# Interface mutations in a nanobody designed against a transglycosylase SLT domain

A lysine contacted by both CDR1 and CDR3 of the starting nanobody marks the binding site on the target, a transglycosylase SLT domain protein from Alphaproteobacteria. All structures are computed models, and all binding effects are predicted from them rather than measured.

Target sequence: MPAALIHKVIQRESGYNPAARNGPYYGLMQILPGTAHTMGYSGPARGLLDAGTNLTYGVKYLRGAWLLSHGNYDTAIMWYAKGYYYEARRRGMLDQVGMR

Starting nanobody: QVQLVESGGGSVQAGGSLRLSCAASGSTDNINYMGWFRQAPGKEREGVAALYWNDGSTYYANSVKGRFTVSLDNAKNTVYLQMNSLKPEDTALYYCAARVPHYDSSGNLVSEDYWGQGTQVTVSA

Folding the sequences together gives this model.
């Protein structure tokens, strides 16, 4: 997964502000606590305001969007923004994106 | 370009149940979440329940946990709110809402919020 994609998502989601909040979304990559827990995070929601923690789980989620996009940046960014649980389920790809 | 139509509101006695429906139509391919908000007279609008396409997770306000259940019929783009053990405090106008990202003419990914007209729920003591 290209590093340029990660930078593009961070800029779009938070403008590189690790303290960013929008409703239920947290931090650099604006991740839901439920999504972070699915990706393996076990801490409290406020811990997602730590840049390193947010990136760890946000990048795992973005990797799933990238797999679903077949290498298209705009498609991957759209999957990240709208969420892909139901589409991954429809494709039979829940295991591949880490969402059993 | 998304339309949301609520139904299922009405009057019920305390302890009763109602099921609200919200059907989404139009450009529904990119819905990020659908959820329910409510506003009682003289109060601010508050979030009640939501479903997130991110991970399939749900949100519930503390005041409704254990009594309300949100569910999705994805084939119909319809979200339901099952409201059990209703209390007079649940009396409000209930709105369906959706967030939909899309690319604008400049190539930027932006999100728009869409709201239904609301359906009244009245719970008498």
């Amino acid at each position: 997964m290209p590093a340029a994609l990660i930078h593009k998502v961070i800029q779009r989601e938070s403008g590189y502000n690790p303290a960013a909040r929008n409703g239920p979304y947290y931090g650099l990559m604006q991740i839901l606590p439920g999504t972070a827990h699915t990706m393996g995070y076990s801490g409290p929601a406020r811990g997602l305001l730590d840049a390193g923690t947010n990136l760890t789980y946000g990048v795992k989620y973005l990797r799933g969007a990238w797999l679903l996009s077949h290498g298209n940046y705009d498609t991957a960014i759209m999957w990240y923004a709208k969420g892909y649980y139901y589409e991954a389920r429809r494709r039979g790809m829940l295991d591949q994106v880490g969402m059993r | 370009q998304v339309q949301l139509v609520e139904s299922g509101g009405g009057s019920v006695q305390a302890g009763g149940s109602l099921r609200l429906s919200c059907a989404a139509s139009g450009s529904t391919d990119n819905i990020n979440y659908m959820g329910w908000f409510r506003q009682a007279p003289g109060k601010e609008r508050e979030g009640v329940a939501a479903l997130y396409w991110n991970d399939g997770s749900t949100y519930y306000a503390n005041s409704v946990k254990g009594r309300f259940t949100v569910s999705l019929d994805n084939a119909k783009n319809t979200v339901y709110l099952q409201m059990n053990s209703l209390k007079p405090e649940d009396t409000a106008l209930y709105y369906c809402a959706a967030r939909v990202p899309h690319y604008d003419s400049s190539g930027n990914l932006v999100s728009e919020d869409y709201w239904g007209q609301g359906t009244q729920v009245t719970v008498s003591a």

Numbering is sequential along each chain. Binder Asp29, Asn30 and Asn32 of CDR1 gather around target Lys82. CDR2 reaches target Tyr25, Leu32, Thr35, Tyr61 and the Gly83–Tyr86 stretch, while CDR3 meets target Arg12 and the helix carrying Asp74 and Met78. Each mutant is made from, and compared with, the best design so far, called the reference.

## CDR1 and target Lys82

D29G+N30Q+N32D is predicted to be strongly unfavorable for binding. Binder Gly29 keeps the backbone hydrogen bond to target Lys82, but Gln30 only grazes that lysine. Binder Asp32 loses the bonds to the backbone of target Ala81 and Lys82, plausibly because a carboxylate lacks the amide's donor group. The pose shifts, and the starting design remains the reference.

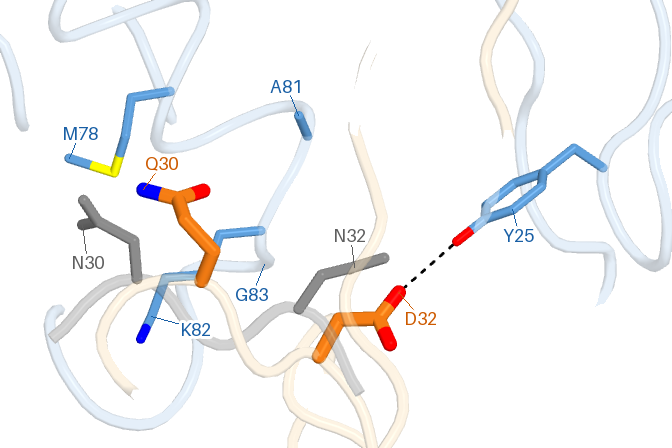
N32D and N30Q near target Tyr25, Ala81 and Lys82, with old side chains in gray, new ones in orange and target residues in blue. The close-ups each come from a single predicted structure, whose polar contacts are dashed; a bond that most other predictions lack is treated as absent in the text.

Following N30E+N32Q+Y103F, the target is expected to be bound far less well than by the reference. Binder Glu30 hardly reaches target Lys82, and the longer Gln32 bonds to target Tyr25 but no longer to the backbone. Binder Phe103, lacking a hydroxyl, leaves target Asp74 and Met78 for Arg12. Either loop may contribute to the decline.

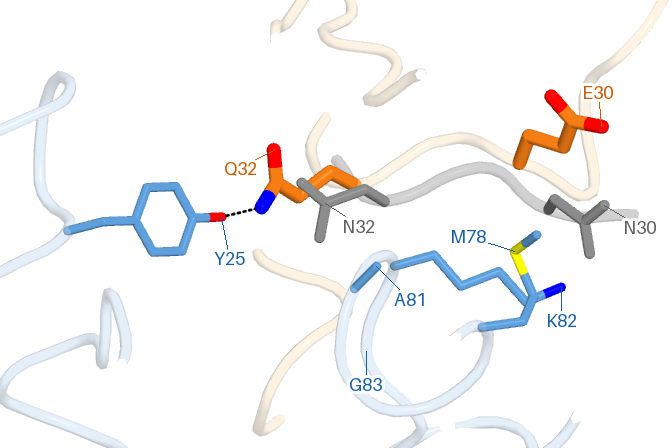
N32Q and N30E near target Tyr25, Met78 and Lys82.

The D29M+N54L+Y103W mutant's predicted engagement with the target fades sharply. No reliable pose emerges, so its contacts are unknown. In the reference, binder Asn54 hydrogen-bonds to target Tyr25, which a leucine side chain cannot do, and binder Tyr103 bonds to the backbone of target Asp74.

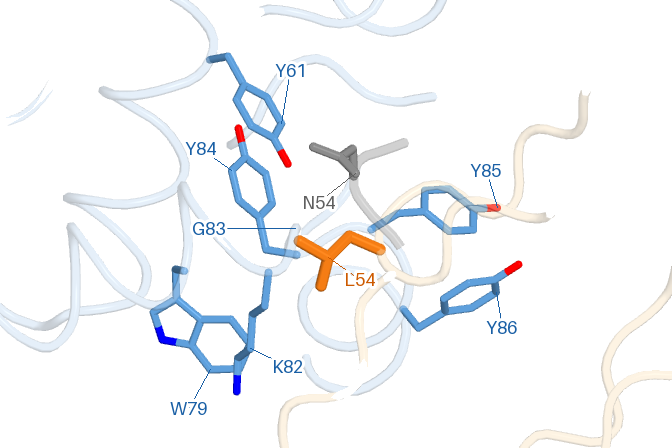
N54L laid onto the reference pose, near target Tyr61, Gly83 and Tyr85.

Against the reference, the computed binding of D29N+N30F is judged far worse. The mutant cannot be placed with confidence. A phenyl ring cannot reproduce the side-chain hydrogen bond from binder Asn30 to target Lys82, and its bulk may fit poorly beside target Met78.

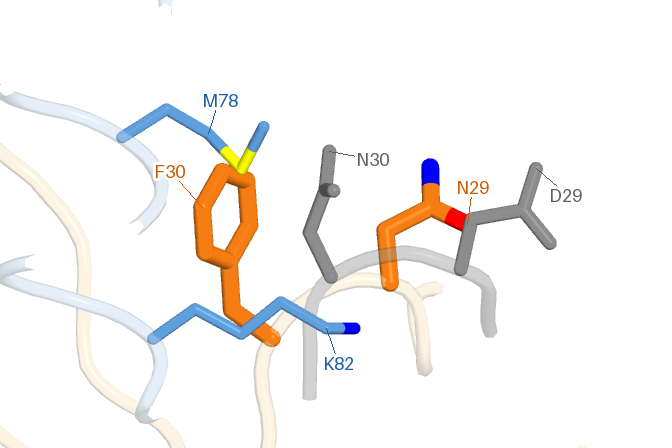
N30F and D29N beside target Met78 and Lys82.

## The CDR2 and CDR3 flanks

With W53M+D55E+L109W, the binder's modelled hold is much looser, and its position is uncertain. The mutations remove an indole resting on target Gly83 and Tyr86, lengthen the acid bonded to target Thr35, and enlarge a side chain seated against target Arg12, Ile77 and Met78. Their effects cannot be separated.

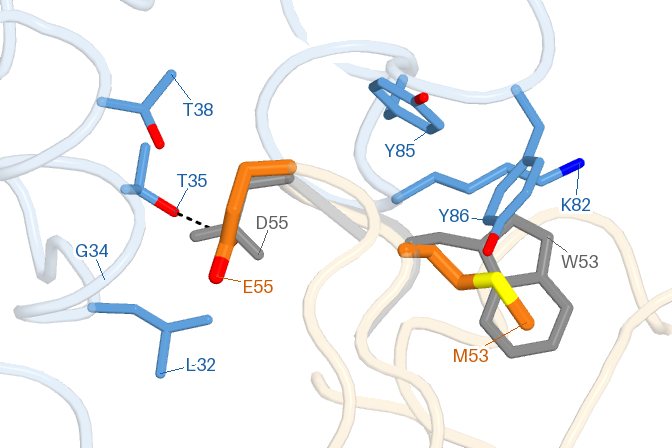
D55E and W53M near target Thr35, Tyr85 and Tyr86.

The predicted consequence of D55V is weakened binding. Binder Val55 exchanges aspartate's hydrogen bonds to target Thr35 for packing against Thr35, Thr38 and Met99. CDR1 also changes: Asn30 leaves target Met78, and Asn32 loses its bonds to target Tyr25 and the Lys82 backbone. The cost could arise in either loop.

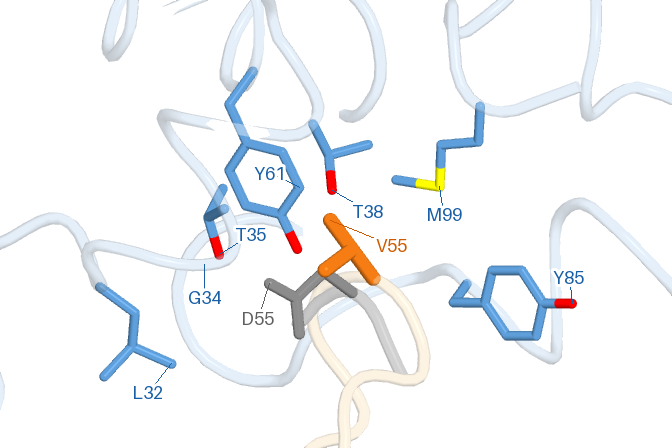
D55V near target Thr35, Thr38 and Met99.

R99Y+L109Y is computed to be highly unfavorable for binding and yields no dependable pose. Binder Arg99 has no stable target contact in the reference, whereas Leu109 lies against target Arg12, Ile77 and Met78. An aromatic ring may be too large there, although replacing binder Arg99 could also disturb CDR3.

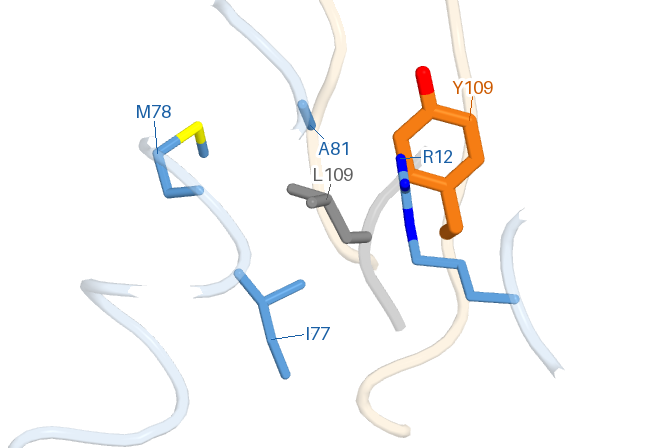
L109Y laid onto the reference pose, near target Arg12, Ile77 and Met78.

After N32E+N54I+R99F, the target is predicted to be bound far more weakly. The model does not settle on a placement. Binder Asn32 and Asn54 both hydrogen-bond to target Tyr25 in the reference, and neither replacement preserves their amide chemistry or shape.

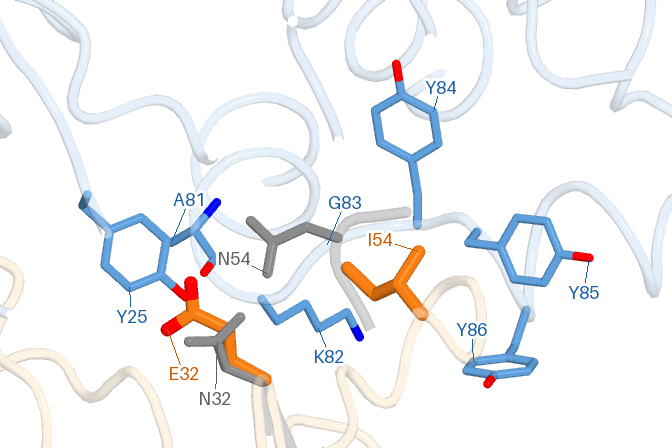
N54I and N32E laid onto the reference pose, near target Tyr25, Lys82 and Gly83.

Modelled engagement fades with N54R. Binder Asn54 lies against target Leu32 and Gly83 and bonds to Tyr25 and Tyr61, whereas the arginine finds no lasting partner and the nanobody adopts a different pose. This isolated mutation suggests that a long, charged side chain does not suit the position.

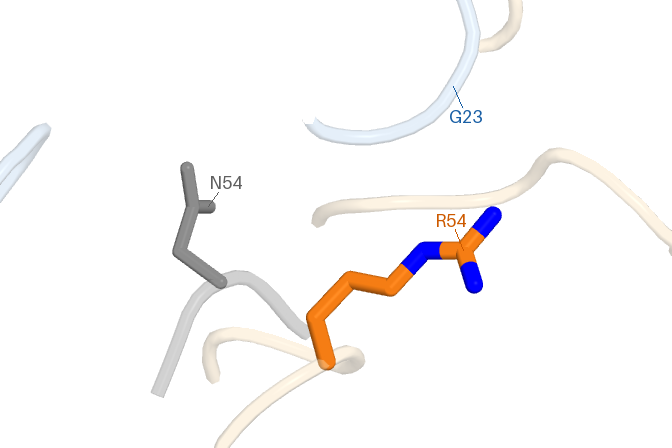
N54R near target Gly23, with the old binder laid onto the new pose.

Compared with the reference, N32L+W53F+Y103A is judged far worse in predicted binding, with no trustworthy pose. It removes the binder amide that bonds to target Tyr25, shrinks the ring on target Tyr86, and deletes the ring against target Asp74 and Met78. Any of these could matter.

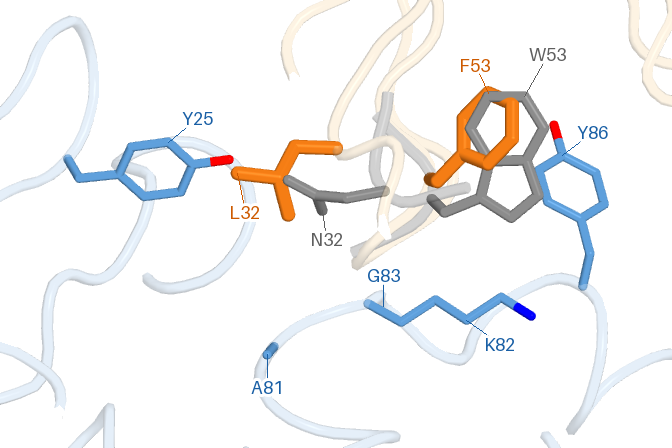
W53F and N32L near target Tyr25, Lys82 and Tyr86.

N54G+Y103F greatly loosens the expected hold, and the geometry of the complex is unresolved. Both mutations remove polar groups, the amide facing target Tyr25 and the hydroxyl facing target Asp74. Glycine may also make CDR2 more flexible.

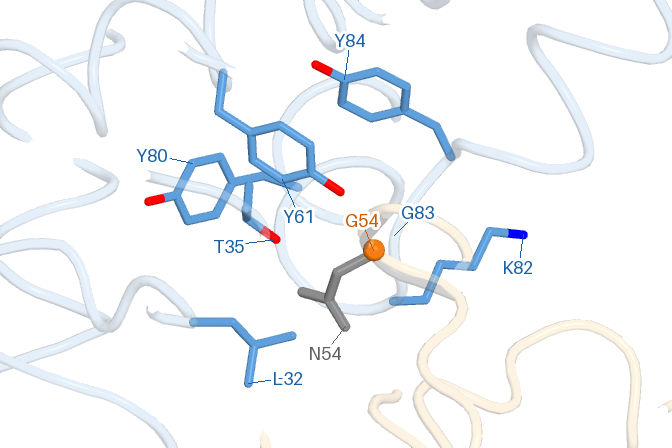
N54G near target Leu32, Tyr61 and Gly83.

L51T+D55T results in much weaker computed binding, again without a reliable pose. Binder Leu51 only brushes target Tyr86, so its replacement may act through the loop's shape. Threonine at binder position 55 may fail to reproduce aspartate's bonds to target Thr35. The reference is still the starting design.

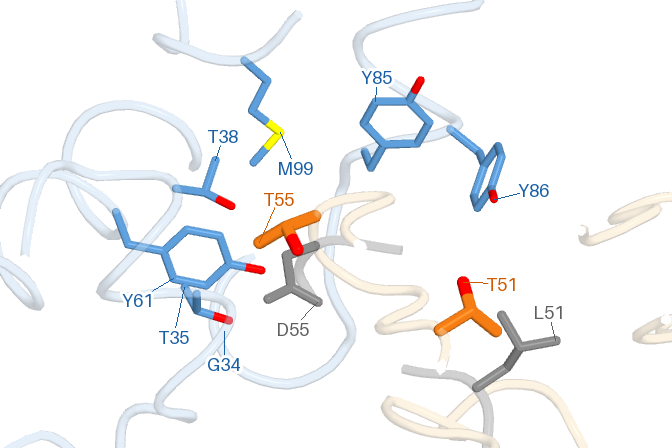
D55T and L51T near target Thr35, Thr38 and Tyr86.

## CDR3 beside target Ala81

I31Y+P101T is unfavorable for predicted binding. Binder residue 31 stays marginal to target Lys82, and Thr101 keeps proline's contacts with target Ala81 and Lys82 but not Met78. Binder Asn30 also leaves target Met78, and Asn32 loses its bonds to target Tyr25 and the Lys82 backbone, suggesting a disturbed CDR1.

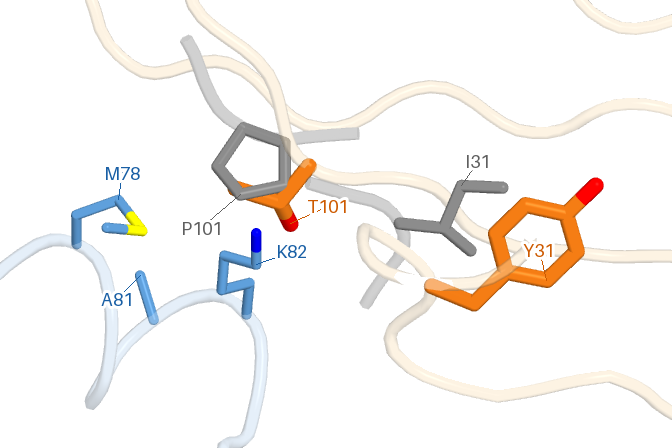
P101T and I31Y near target Met78, Ala81 and Lys82.

Following P101F, the target is expected to be bound better than by the reference. Binder Phe101 rests on target Ala81 and Lys82, and binder Asn54 gains a backbone bond to target Tyr85. The ring may cover the alanine and the lysine's aliphatic stem more fully than proline does. The contacts explain the gain only partly, since binder residues 30 and 101 leave target Met78 and Tyr103 leaves target Asp74. This mutant becomes the reference.

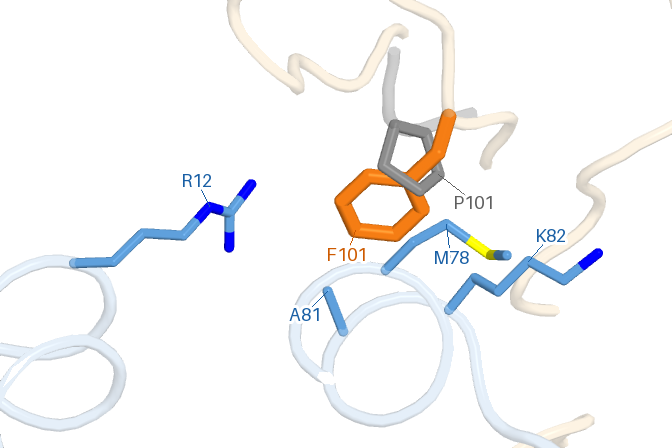
P101F near target Arg12, Met78, Ala81 and Lys82.

## CDR1 and the CDR2 contacts around target Thr35

The N30S+N32G+D55V mutant's predicted engagement intensifies. Binder Ser30 and Gly32 give up the asparagines' hydrogen bonds and only skim target Lys82, while Val55 lies against target Thr35, Thr38 and Met99. Binder Asp29 loses its bond to the lysine, but Asn54 gains one to target Thr35 and Tyr103 regains target Asp74.

D55V alone lowers the starting design's predicted binding, so its value may depend on the smaller CDR1 residues or on binder Phe101. No single mutation can be credited, and all three are carried forward.

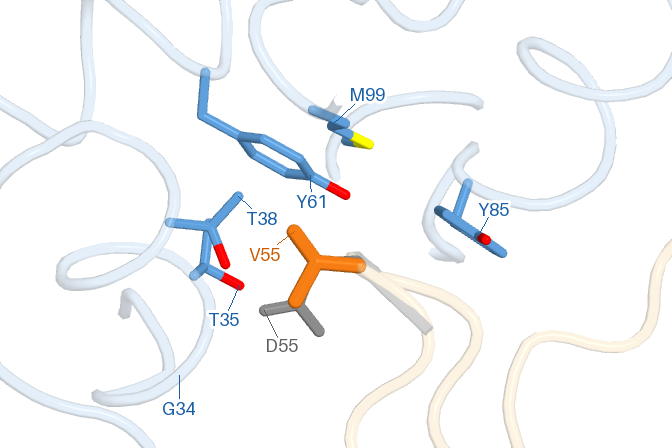
D55V near target Thr35, Thr38, Tyr61 and Met99.

Set against this new reference, W53F+N54G+Y103F is judged far worse in computed binding. CDR2 keeps its backbone bonds to target Tyr84 and Tyr85, but binder Phe53 loses target Gly83, and Gly54 loses target Leu32, Thr35 and Tyr61. Binder Phe103 retains its packing without the bond to target Asp74. Backbone pairing alone appears insufficient.

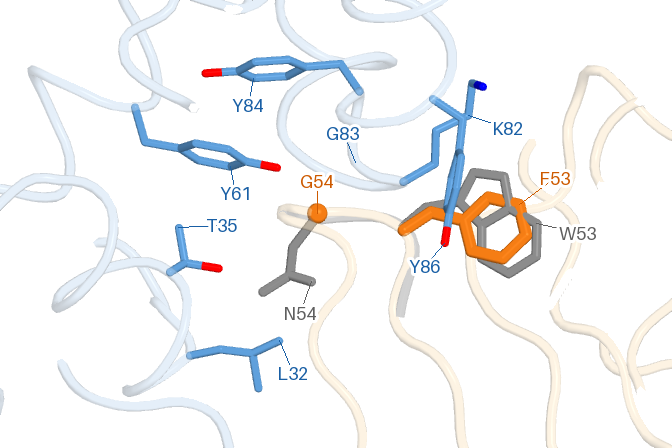
N54G and W53F near target Leu32, Tyr61, Gly83 and Tyr86.

## CDR3 along target Asp74 and Met78

With H102L+L109I, the modelled hold is tighter. Binder residue 102 remains at the fringe of target Met78, and Ile109 keeps leucine's backbone bond to target Arg12 and its packing on Arg12, Ile77 and Met78. These unchanged contacts do not explain the gain. Elsewhere, binder Asp29 recovers its bond to target Lys82, Asn54 trades target Thr35 for side-chain bonding and packing with Tyr61, and Tyr103 loses packing on target Asp74. Both mutations enter the reference.

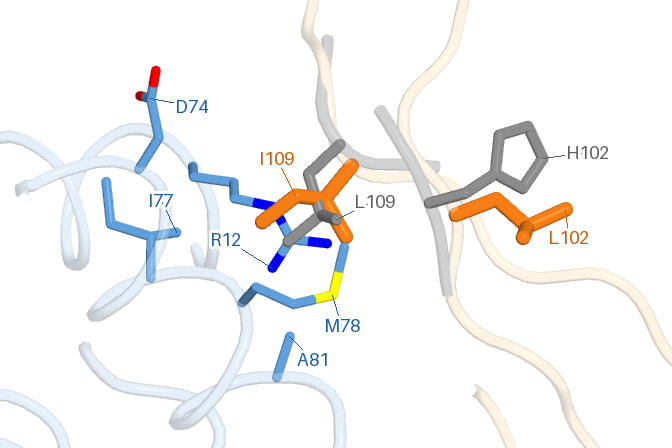
L109I and H102L near target Arg12, Ile77 and Met78.

The expected consequence of G56P+Y103W is greatly weakened binding. No credible pose is found. Proline may strain CDR2 where glycine passes target Tyr85 and Tyr86, and tryptophan lacks the hydroxyl that binder Tyr103 offers to the backbone of target Asp74. Neither mutation is kept.

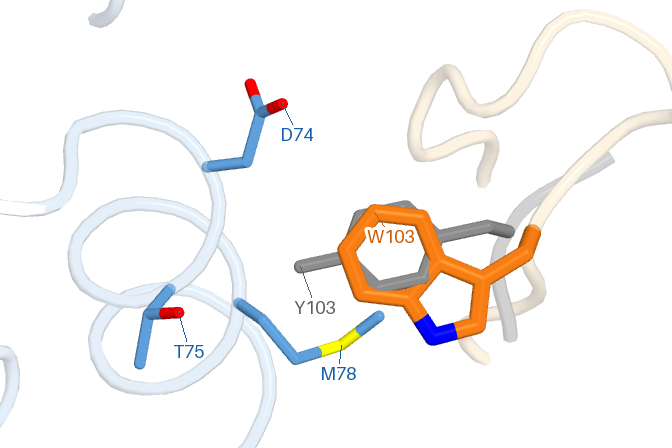
Y103W near target Asp74, Thr75 and Met78.

## The complete interface

The best design overall carries N30S+N32G+D55V+P101F+H102L+L109I. It is predicted to bind far better than the starting nanobody, and its interface is modelled with confidence.

Final nanobody: QVQLVESGGGSVQAGGSLRLSCAASGSTDSIGYMGWFRQAPGKEREGVAALYWNVGSTYYANSVKGRFTVSLDNAKNTVYLQMNSLKPEDTALYYCAARVFLYDSSGNIVSEDYWGQGTQVTVSA

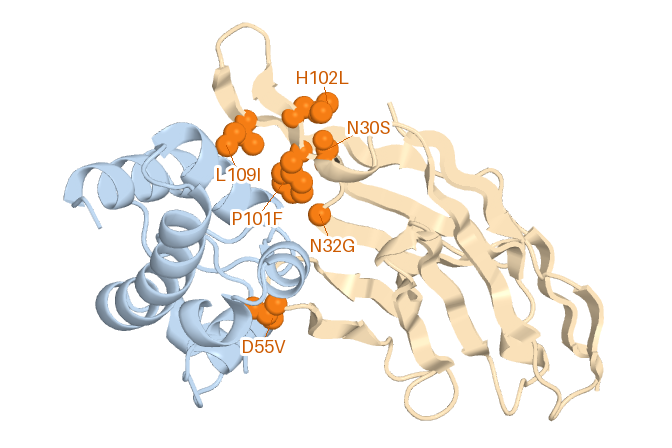
The final complex, with the target in pale blue, the binder in pale orange and side chains that differ from the start as orange spheres.

The predictions favor an interface carried by CDR2 and CDR3. In CDR2, they favor backbone pairing with target Tyr84 and Tyr85, a large aromatic Trp53 against target Gly83 and Tyr86, and a compact amide, Asn54, beside target Leu32 and Tyr61. Binder Tyr52 and framework Leu72 add packing. Binder Val55 suits the target's Thr35, Thr38 and Met99 patch, though it is favored only in the company of Ser30, Gly32 and Phe101. In that setting, CDR1 needs little beyond a backbone bond to target Lys82.

In CDR3, they favor an aromatic Phe101 over target Ala81 and Lys82, a hydroxyl-bearing Tyr103 at target Asp74, and a branched aliphatic Ile109 against target Arg12, Ile77 and Met78.

They disfavor replacing binder Asn54, most clearly with arginine. On the weaker evidence of combined mutations, they also disfavor replacing binder Trp53 or Tyr103, enlarging residues 30 and 32, and placing an aromatic ring at position 109.